The target is a response regulator transcription factor from Caldilineaceae.

Target sequence: MASQTILVIEDEASTSKLLSHILRREGYQVHTARTGPEGLRLAHEVQPDLIILDIVLPGMDGYEVCRYLRADPDTEKVPILMLTAMGRPADQRVGFEMGADDYITKPFVLADLLNRIRSIFFFSNSSIF

Starting minibinder sequence: SEEDEEKEEKIYRFIDLQYDIEKRAPDSAPAKKFAIIQKSIEDFTSEQLSDLIDEAEEVLARL

Backbone model:
Amino acid sequence: MASQTILVIEDEASTSKLLSHILRREGYQVHTARTGPEGLRLAHEVQPDLIILDIVLPGMDGYEVCRYLRADPDTEKVPILMLTAMGRPADQRVGFEMGADDYITKPFVLADLLNRIRSIFFFSNSSIF
Amino acid sequence: SEEDEEKEEKIYRFIDLQYDIEKRAPDSAPAKKFAIIQKSIEDFTSEQLSDLIDEAEEVLARL
Repeated sequence: MASQTILVIEDEASTSKLLSHILRREGYQVHTARTGPEGLRLAHEVQPDLIILDIVLPGMDGYEVCRYLRADPDTEKVPILMLTAMGRPADQRVGFEMGADDYITKPFVLADLLNRIRSIFFFSNSSIF
Repeated sequence: SEEDEEKEEKIYRFIDLQYDIEKRAPDSAPAKKFAIIQKSIEDFTSEQLSDLIDEAEEVLARL
């Protein structure tokens, strides 16, 4: 199968570099954005197969970004994996209401993160159902 | 800077080792320990990172 493309929307450089490093090691093509508006623009330009989106962003937060992505026909079907610093259930409910597909808490168990990404791609590419 | 670049390379090395340990020994004590360390990894000195890398390499070698 062709290499999958992931867009990472994350304002913290260390987290963005960590994610980019491990995802590229796993064979994904990775693009990064440091703000919500930049992320929205790149989502259109790149047409990623998955968006990893931090909730905490300067200005337009991750919930707002998620809502915009779901409201736009060009990006409404792109899977979204939200990042949260605390993993609070209330934060997850708001994200699912805005259209997020799943959540991962920081700090990452890297194998869990990568397994979850593989699962998203597997079901997205399945023609069975 | 050269010091910052050296530290960054060590961080990536540690992250690679963490992932390899997680794959071979999921839910093990070392895997859990290293995941917790990840959140403060930027606060470690280059020498502390070298110690962590040595520890992670020894764990991986025993798996």

All structures and outcomes here are computed, and none is measured.

The first step makes the substitution Y12N in the binder's first helix, where Tyr12 rests against target His21. Predicted binding is essentially unchanged, and the starting design remains the current lead. Asn12 keeps that contact and adds hydrogen bonding to His21, which may offset the loss of the aromatic ring.

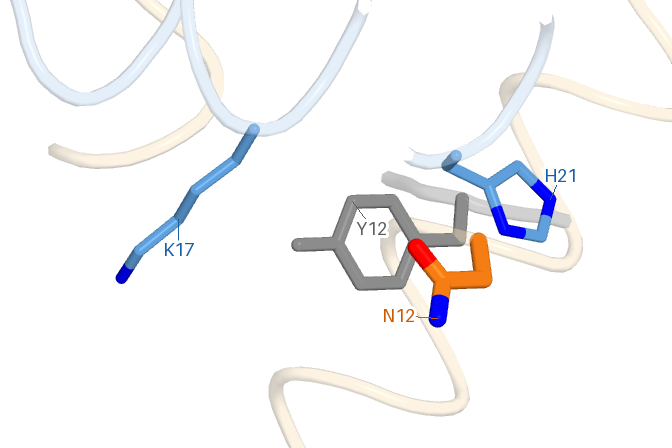
Y12N beside target Lys17 and His21, with the old side chain in gray, the new one in orange and target residues in blue. Only one of the repeated predictions is pictured each time, with dashes for its possible hydrogen bonds; only those that persist from model to model count as bonds in the text.

Y19I replaces a first-helix tyrosine that touches target Ile22, Glu26, Leu110, Ala111 and Leu114 and hydrogen-bonds to Glu26 and Arg118. The substitution has little predicted effect on binding and is not kept. Ile19 touches only target Arg25, while binder Lys23 gains a salt bridge to target Glu26, perhaps compensating for some of the lost contacts.

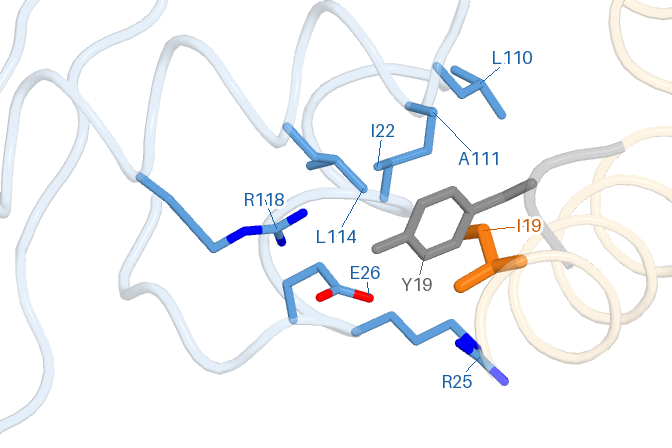
Y19I among target Ile22, Arg25, Glu26, Leu110, Leu114 and Arg118.

One turn along, E22Q alters a glutamate that lies against target Val109 and Leu110 and hydrogen-bonds to the backbone of Leu110 and Ala111. It is predicted to strengthen binding, and the variant becomes the current lead. Gln22 retains the packing and backbone bond at target Leu110, and binder Ile15 gains contact with target Lys17 and Ile22. A neutral amide is probably easier to bury than a carboxylate beside this nonpolar patch.

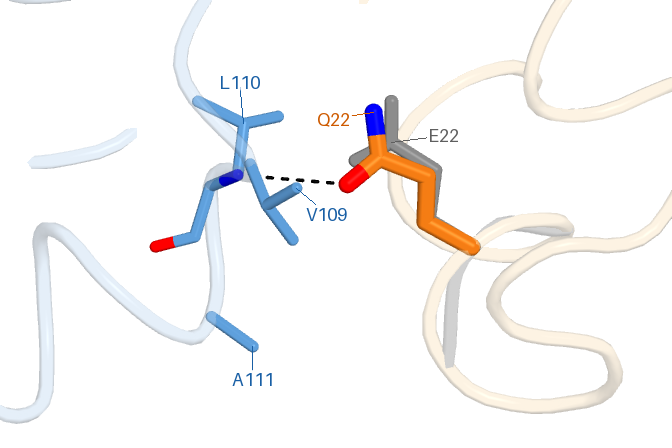
E22Q near target Val109, Leu110 and Ala111, with the old binder superposed on the new pose.

The next step combines D20G and K23F in the first helix. Binder Asp20 forms a salt bridge with target Arg25, while binder Lys23 places a like charge near it. The pair is predicted to weaken binding greatly and is discarded. No reliable complex emerges; the lost bridge, glycine's poor helix propensity or the bulky ring could each contribute.

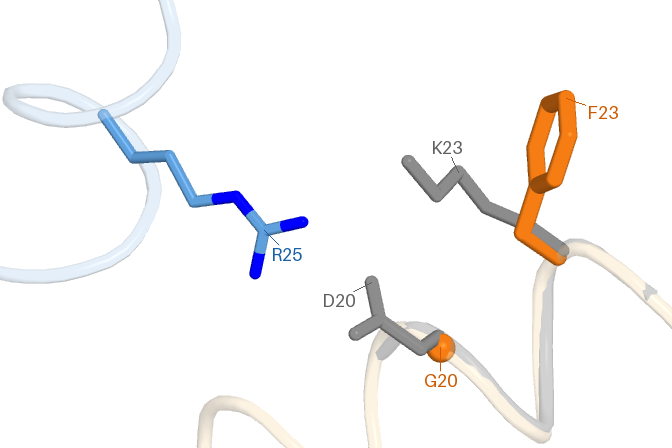
D20G and K23F near target Arg25, with the variant superposed on the earlier pose.

Y12T, D16L and K39Y span two helices. Binder Tyr12 touches target Lys17 and His21; binder Asp16 hydrogen-bonds to target His21 and pairs with Arg25; and binder Lys39, in the second helix, touches target Pro107 and makes a backbone hydrogen bond with Ser14. Together they are predicted to weaken binding sharply, and the current lead stands. The binder cannot be placed with confidence. Removing the polar interactions of its Asp16 is a plausible cause, though not an isolated one.

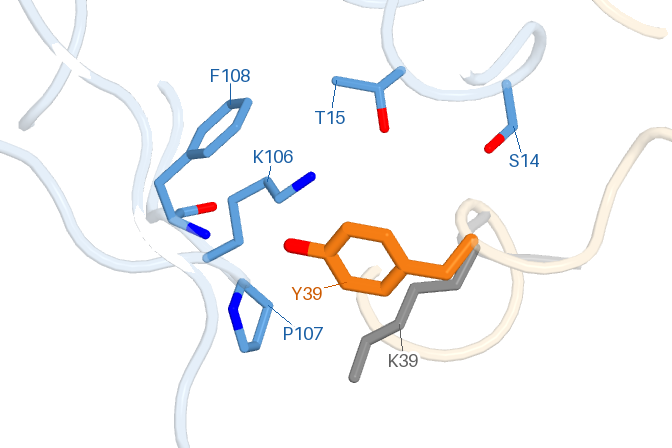
K39Y near target Ser14, Thr15 and Pro107, with the variant superposed on the earlier pose.

In the second helix, E42L replaces a glutamate that contacts target Ala13, Ser14 and Lys17, forming a salt bridge with the lysine. This is predicted to weaken binding and is not retained. The binder shifts, bringing its Leu42 against target Ser14 and Leu18, while its Ile15 loses target Lys17 and Ile22. The salt bridge may help hold this version of the binder in register.

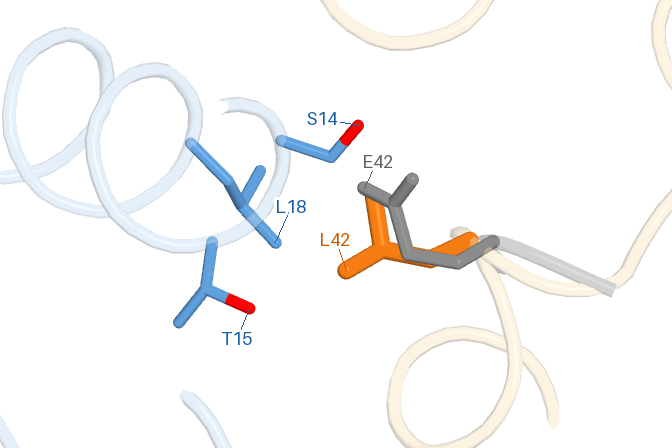
E42L near target Ser14, Thr15 and Leu18, with the old binder superposed on the new pose.

Y19K changes the tyrosine that, in the current lead, meets target Ile22, Arg25, Leu110 and Leu114 and hydrogen-bonds to Glu26. A large weakening of binding is predicted, so the tyrosine stays. The variant has no dependable bound arrangement. Since isoleucine is tolerated here, the likely problem is a positive charge among nonpolar side chains and near target Arg25.

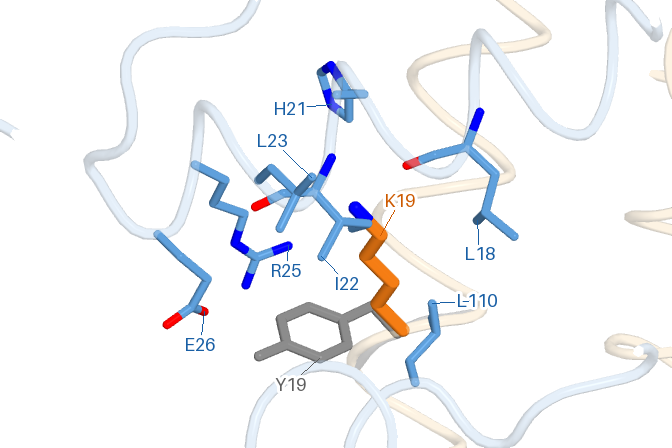
Y19K among target Ile22, Arg25, Glu26 and Leu110, with the variant superposed on the earlier pose.

Q38E alters a second-helix glutamine that lies on target Leu18 and hydrogen-bonds to the backbone of target Ser14. It is predicted to weaken binding severely and is dropped. The position of the binder becomes uncertain. Because the two side chains have nearly the same shape, the cost probably comes from burying a charge beside the leucine.

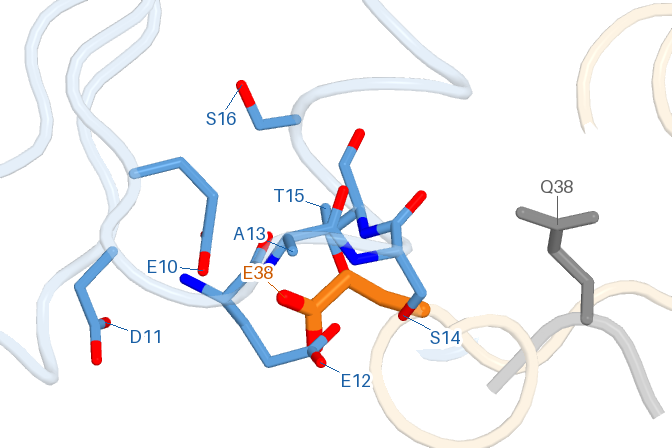
Q38E near target Glu12, Ser14 and Thr15, with the variant superposed on the earlier pose.

E8T, Y12R and D16W run along one face of the first helix. The outgoing glutamate pairs with target Lys17, the tyrosine touches target Lys17 and His21, and the aspartate engages target His21 and Arg25. Binding is predicted to weaken greatly, and none is kept. No trustworthy pose is found. Removing acids and adding an arginine opposite a basic surface may be responsible, but the individual effects cannot be separated.

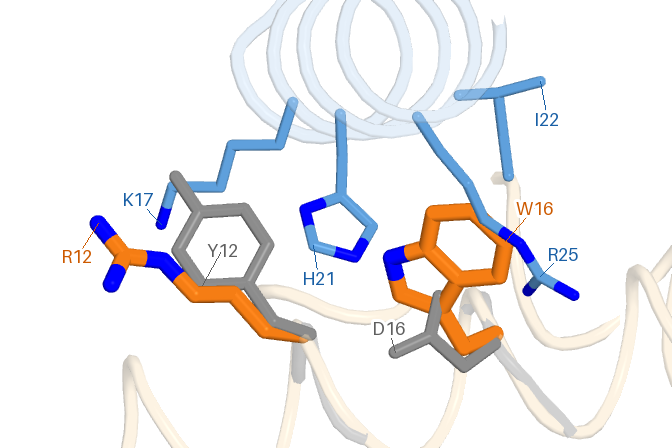
Y12R and D16W near target Lys17, His21 and Arg25, with the variant superposed on the earlier pose.

Another first-helix step joins E8K, I15V and Q22E. Binder Glu8 pairs with target Lys17, binder Ile15 sits among target Lys17, Leu18, His21 and Ile22, and binder Gln22 bonds to the backbone of target Leu110. The combination is predicted to weaken binding sharply and is set aside. Its contacts cannot be assigned reliably. Charge repulsion at position 8 and reduced packing at 15 may compound the reversal of E22Q.

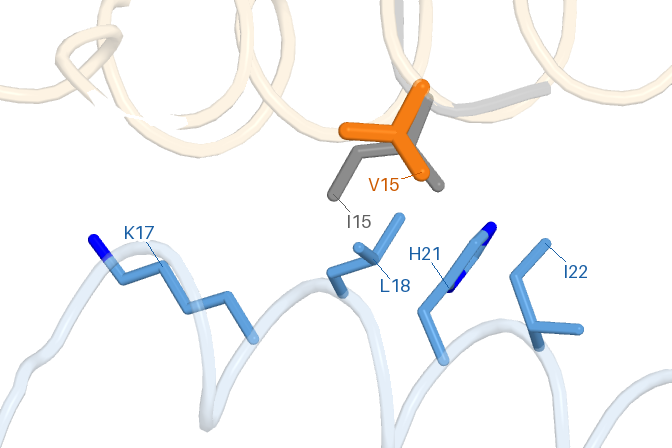
I15V among target Lys17, Leu18, His21 and Ile22, with the variant superposed on the earlier pose.

K39S shortens the lysine that touches target Pro107 and shares a backbone hydrogen bond with target Ser14. The substitution is predicted to strengthen binding and enters the current lead. Ser39 keeps the backbone bond, and binder Gln38 moves its hydrogen bond from the backbone of target Ser14 to that of Phe108. A small, neutral residue may let the second helix settle more comfortably.

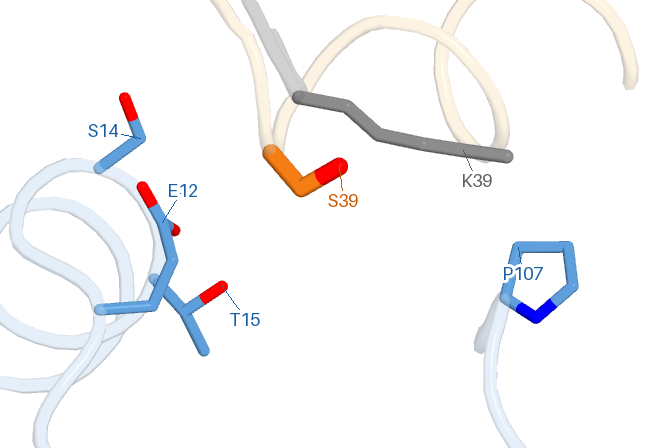
K39S beside target Glu12, Ser14, Thr15 and Pro107.

Y12N, S40K and E42L follow together. Binder Tyr12 contacts target Lys17 and His21, binder Ser40 only grazes target Ser14, and binder Glu42 touches that serine and pairs with target Lys17. This step is predicted to strengthen binding, and all three are carried forward. Asn12 hydrogen-bonds to target Lys17 and His21, binder Lys40 stays peripheral, and binder Leu42 covers target Ala13, Ser14 and Lys17. Alone in earlier designs, Y12N is neutral and E42L unfavorable, so context appears to matter. The asparagine may replace the glutamate as a partner for target Lys17, although no single substitution can be credited.

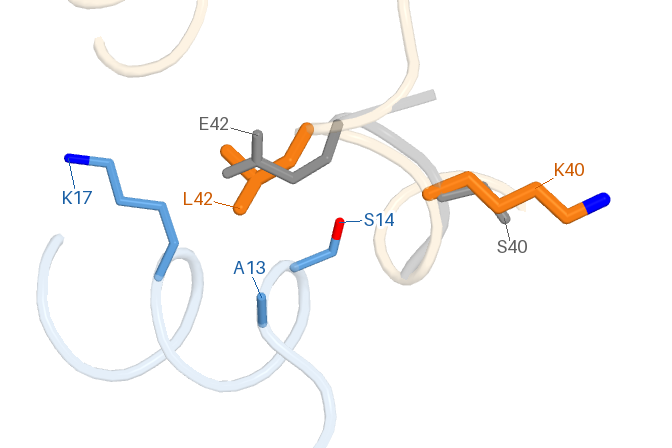
S40K and E42L near target Ala13, Ser14 and Lys17.

S39R replaces the serine whose contact is a backbone hydrogen bond with target Ser14. It is predicted to weaken binding greatly, so serine remains. Arg39 preserves that bond, while binder Gln22 loses its packing against target Leu110. These modest changes do not explain so large an effect, though it fits a preference for a small, uncharged residue here.

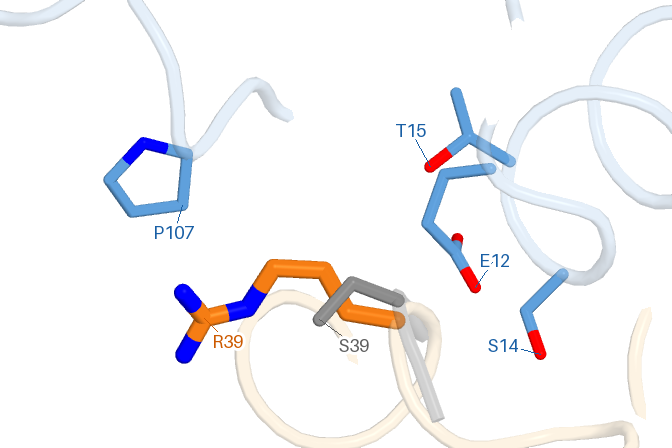
S39R beside target Glu12, Ser14, Thr15 and Pro107.

The next step introduces D16M, K40I and I41H. Binder Asp16 engages target His21 and Arg25, binder Lys40 skims target Ser14, and binder Ile41 rests on that serine with a backbone hydrogen bond. The set is predicted to weaken binding and is not adopted. In a shifted pose, binder Met16 meets target Lys17, Leu18 and His21, binder His41 meets target Pro107 and Val109, and binder Ile40 has no consistent partner. Binder Glu8 also loses its salt bridge, suggesting that the new packing does not repay the lost polar interactions.

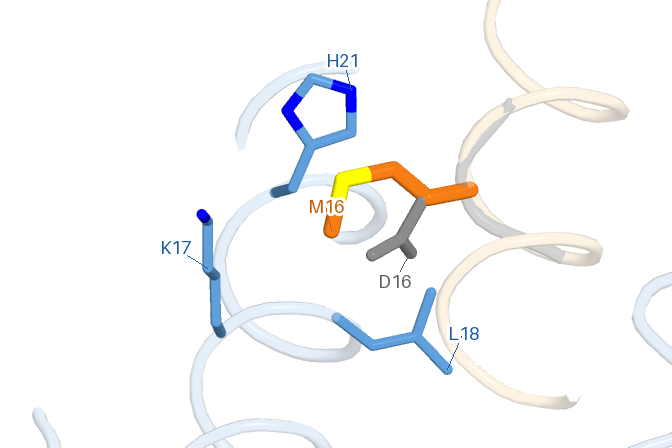
D16M near target Lys17, Leu18 and His21, with the old binder superposed on the new pose.

I11K changes a first-helix isoleucine that lies against target Lys17. Predicted binding weakens sharply, and the isoleucine is retained. Lys11 hardly reaches the target lysine, and binder Gln22 loses its packing against target Leu110. Exchanging a nonpolar contact for neighboring like charges is the probable cost.

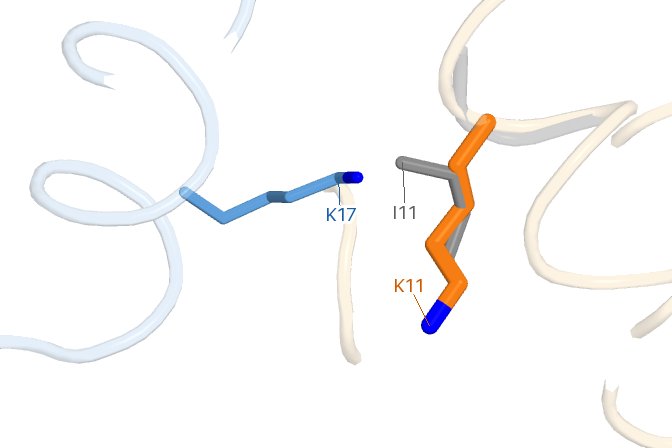
I11K beside target Lys17.

Q18A and Q38N shorten a glutamine in each of the first two helices. Binder Gln18 only brushes target Leu18 and Leu110, whereas binder Gln38 rests on target Leu18 and bonds to the backbone of target Phe108. The pair is predicted to strengthen binding and joins the current lead. Binder Ala18 makes no persistent contact, and binder Asn38 keeps only the leucine contact. The contacts do not account for the gain; alanine's helix propensity or reduced crowding might.

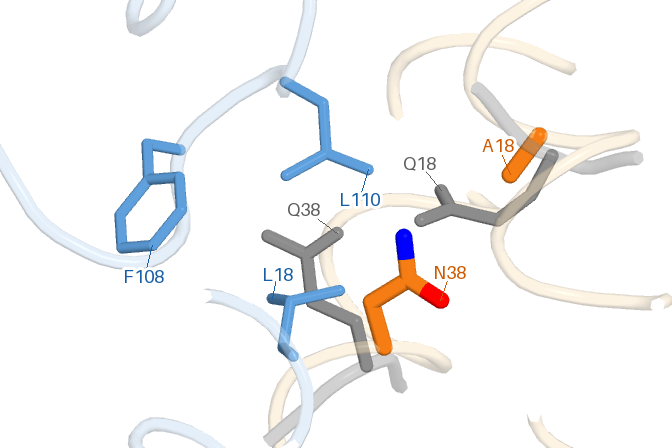
Q18A and Q38N near target Leu18, Phe108 and Leu110.

R24E and I36V alter a first-helix arginine with no regular target partner and a second-helix isoleucine that grazes target Pro107. Binding is predicted to stay about the same, and neither is kept. The new residues are just as peripheral, which probably explains the indifference.

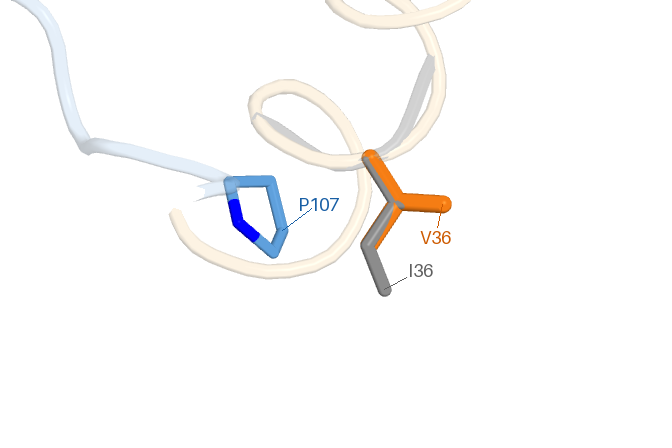
I36V beside target Pro107.

D27K, K33R and L60I fall in a loop, the second helix and the third helix, respectively, at positions without sustained target contact. They leave predicted binding essentially unchanged, and the current lead stands. None of the replacements engages the target steadily either.

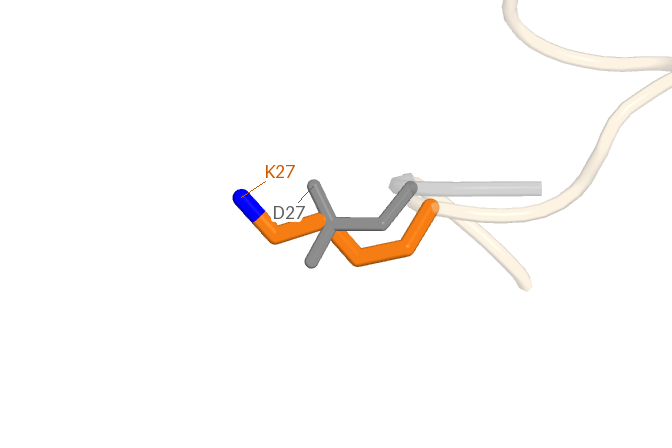
D27K, with no target residue near enough to be drawn.

The best design carries Y12N, Q18A, E22Q, Q38N, K39S, S40K and E42L. It is predicted to bind far more strongly than the starting design, through a confidently modelled interface.

Final sequence: SEEDEEKEEKINRFIDLAYDIQKRAPDSAPAKKFAIINSKILDFTSEQLSDLIDEAEEVLARL

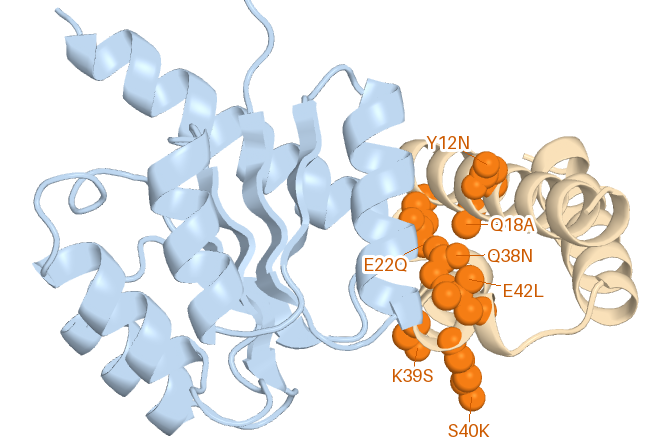
The final complex, with the target in pale blue, the binder in pale orange and side chains that differ from the start as orange spheres.

Against this target, the predictions favor an uncharged center bordered by polar partners. Binder Ile15 and Tyr19 cover the nonpolar surface formed by target Leu18, Ile22, Leu110, Ala111 and Leu114, with isoleucine also tolerated at position 19. Neutral amides suit binder position 22, which bonds to the backbone of target Leu110, and position 38, which lies on target Leu18. Binder Glu8, Asn12 and Asp16 supply acids and hydrogen bonds to target Lys17, His21 and Arg25, although the acids are replaced only in combinations. Nonpolar side chains at binder positions 11, 41 and 42 cover target Ser14 and Lys17, with leucine at 42 favored only in the company of other substitutions, and position 39 does best with a small serine. The predictions disfavor positive charge at binder positions 11, 19 and 39, negative charge at 22 and 38, and combinations that strip the acids from positions 8, 16 or 20.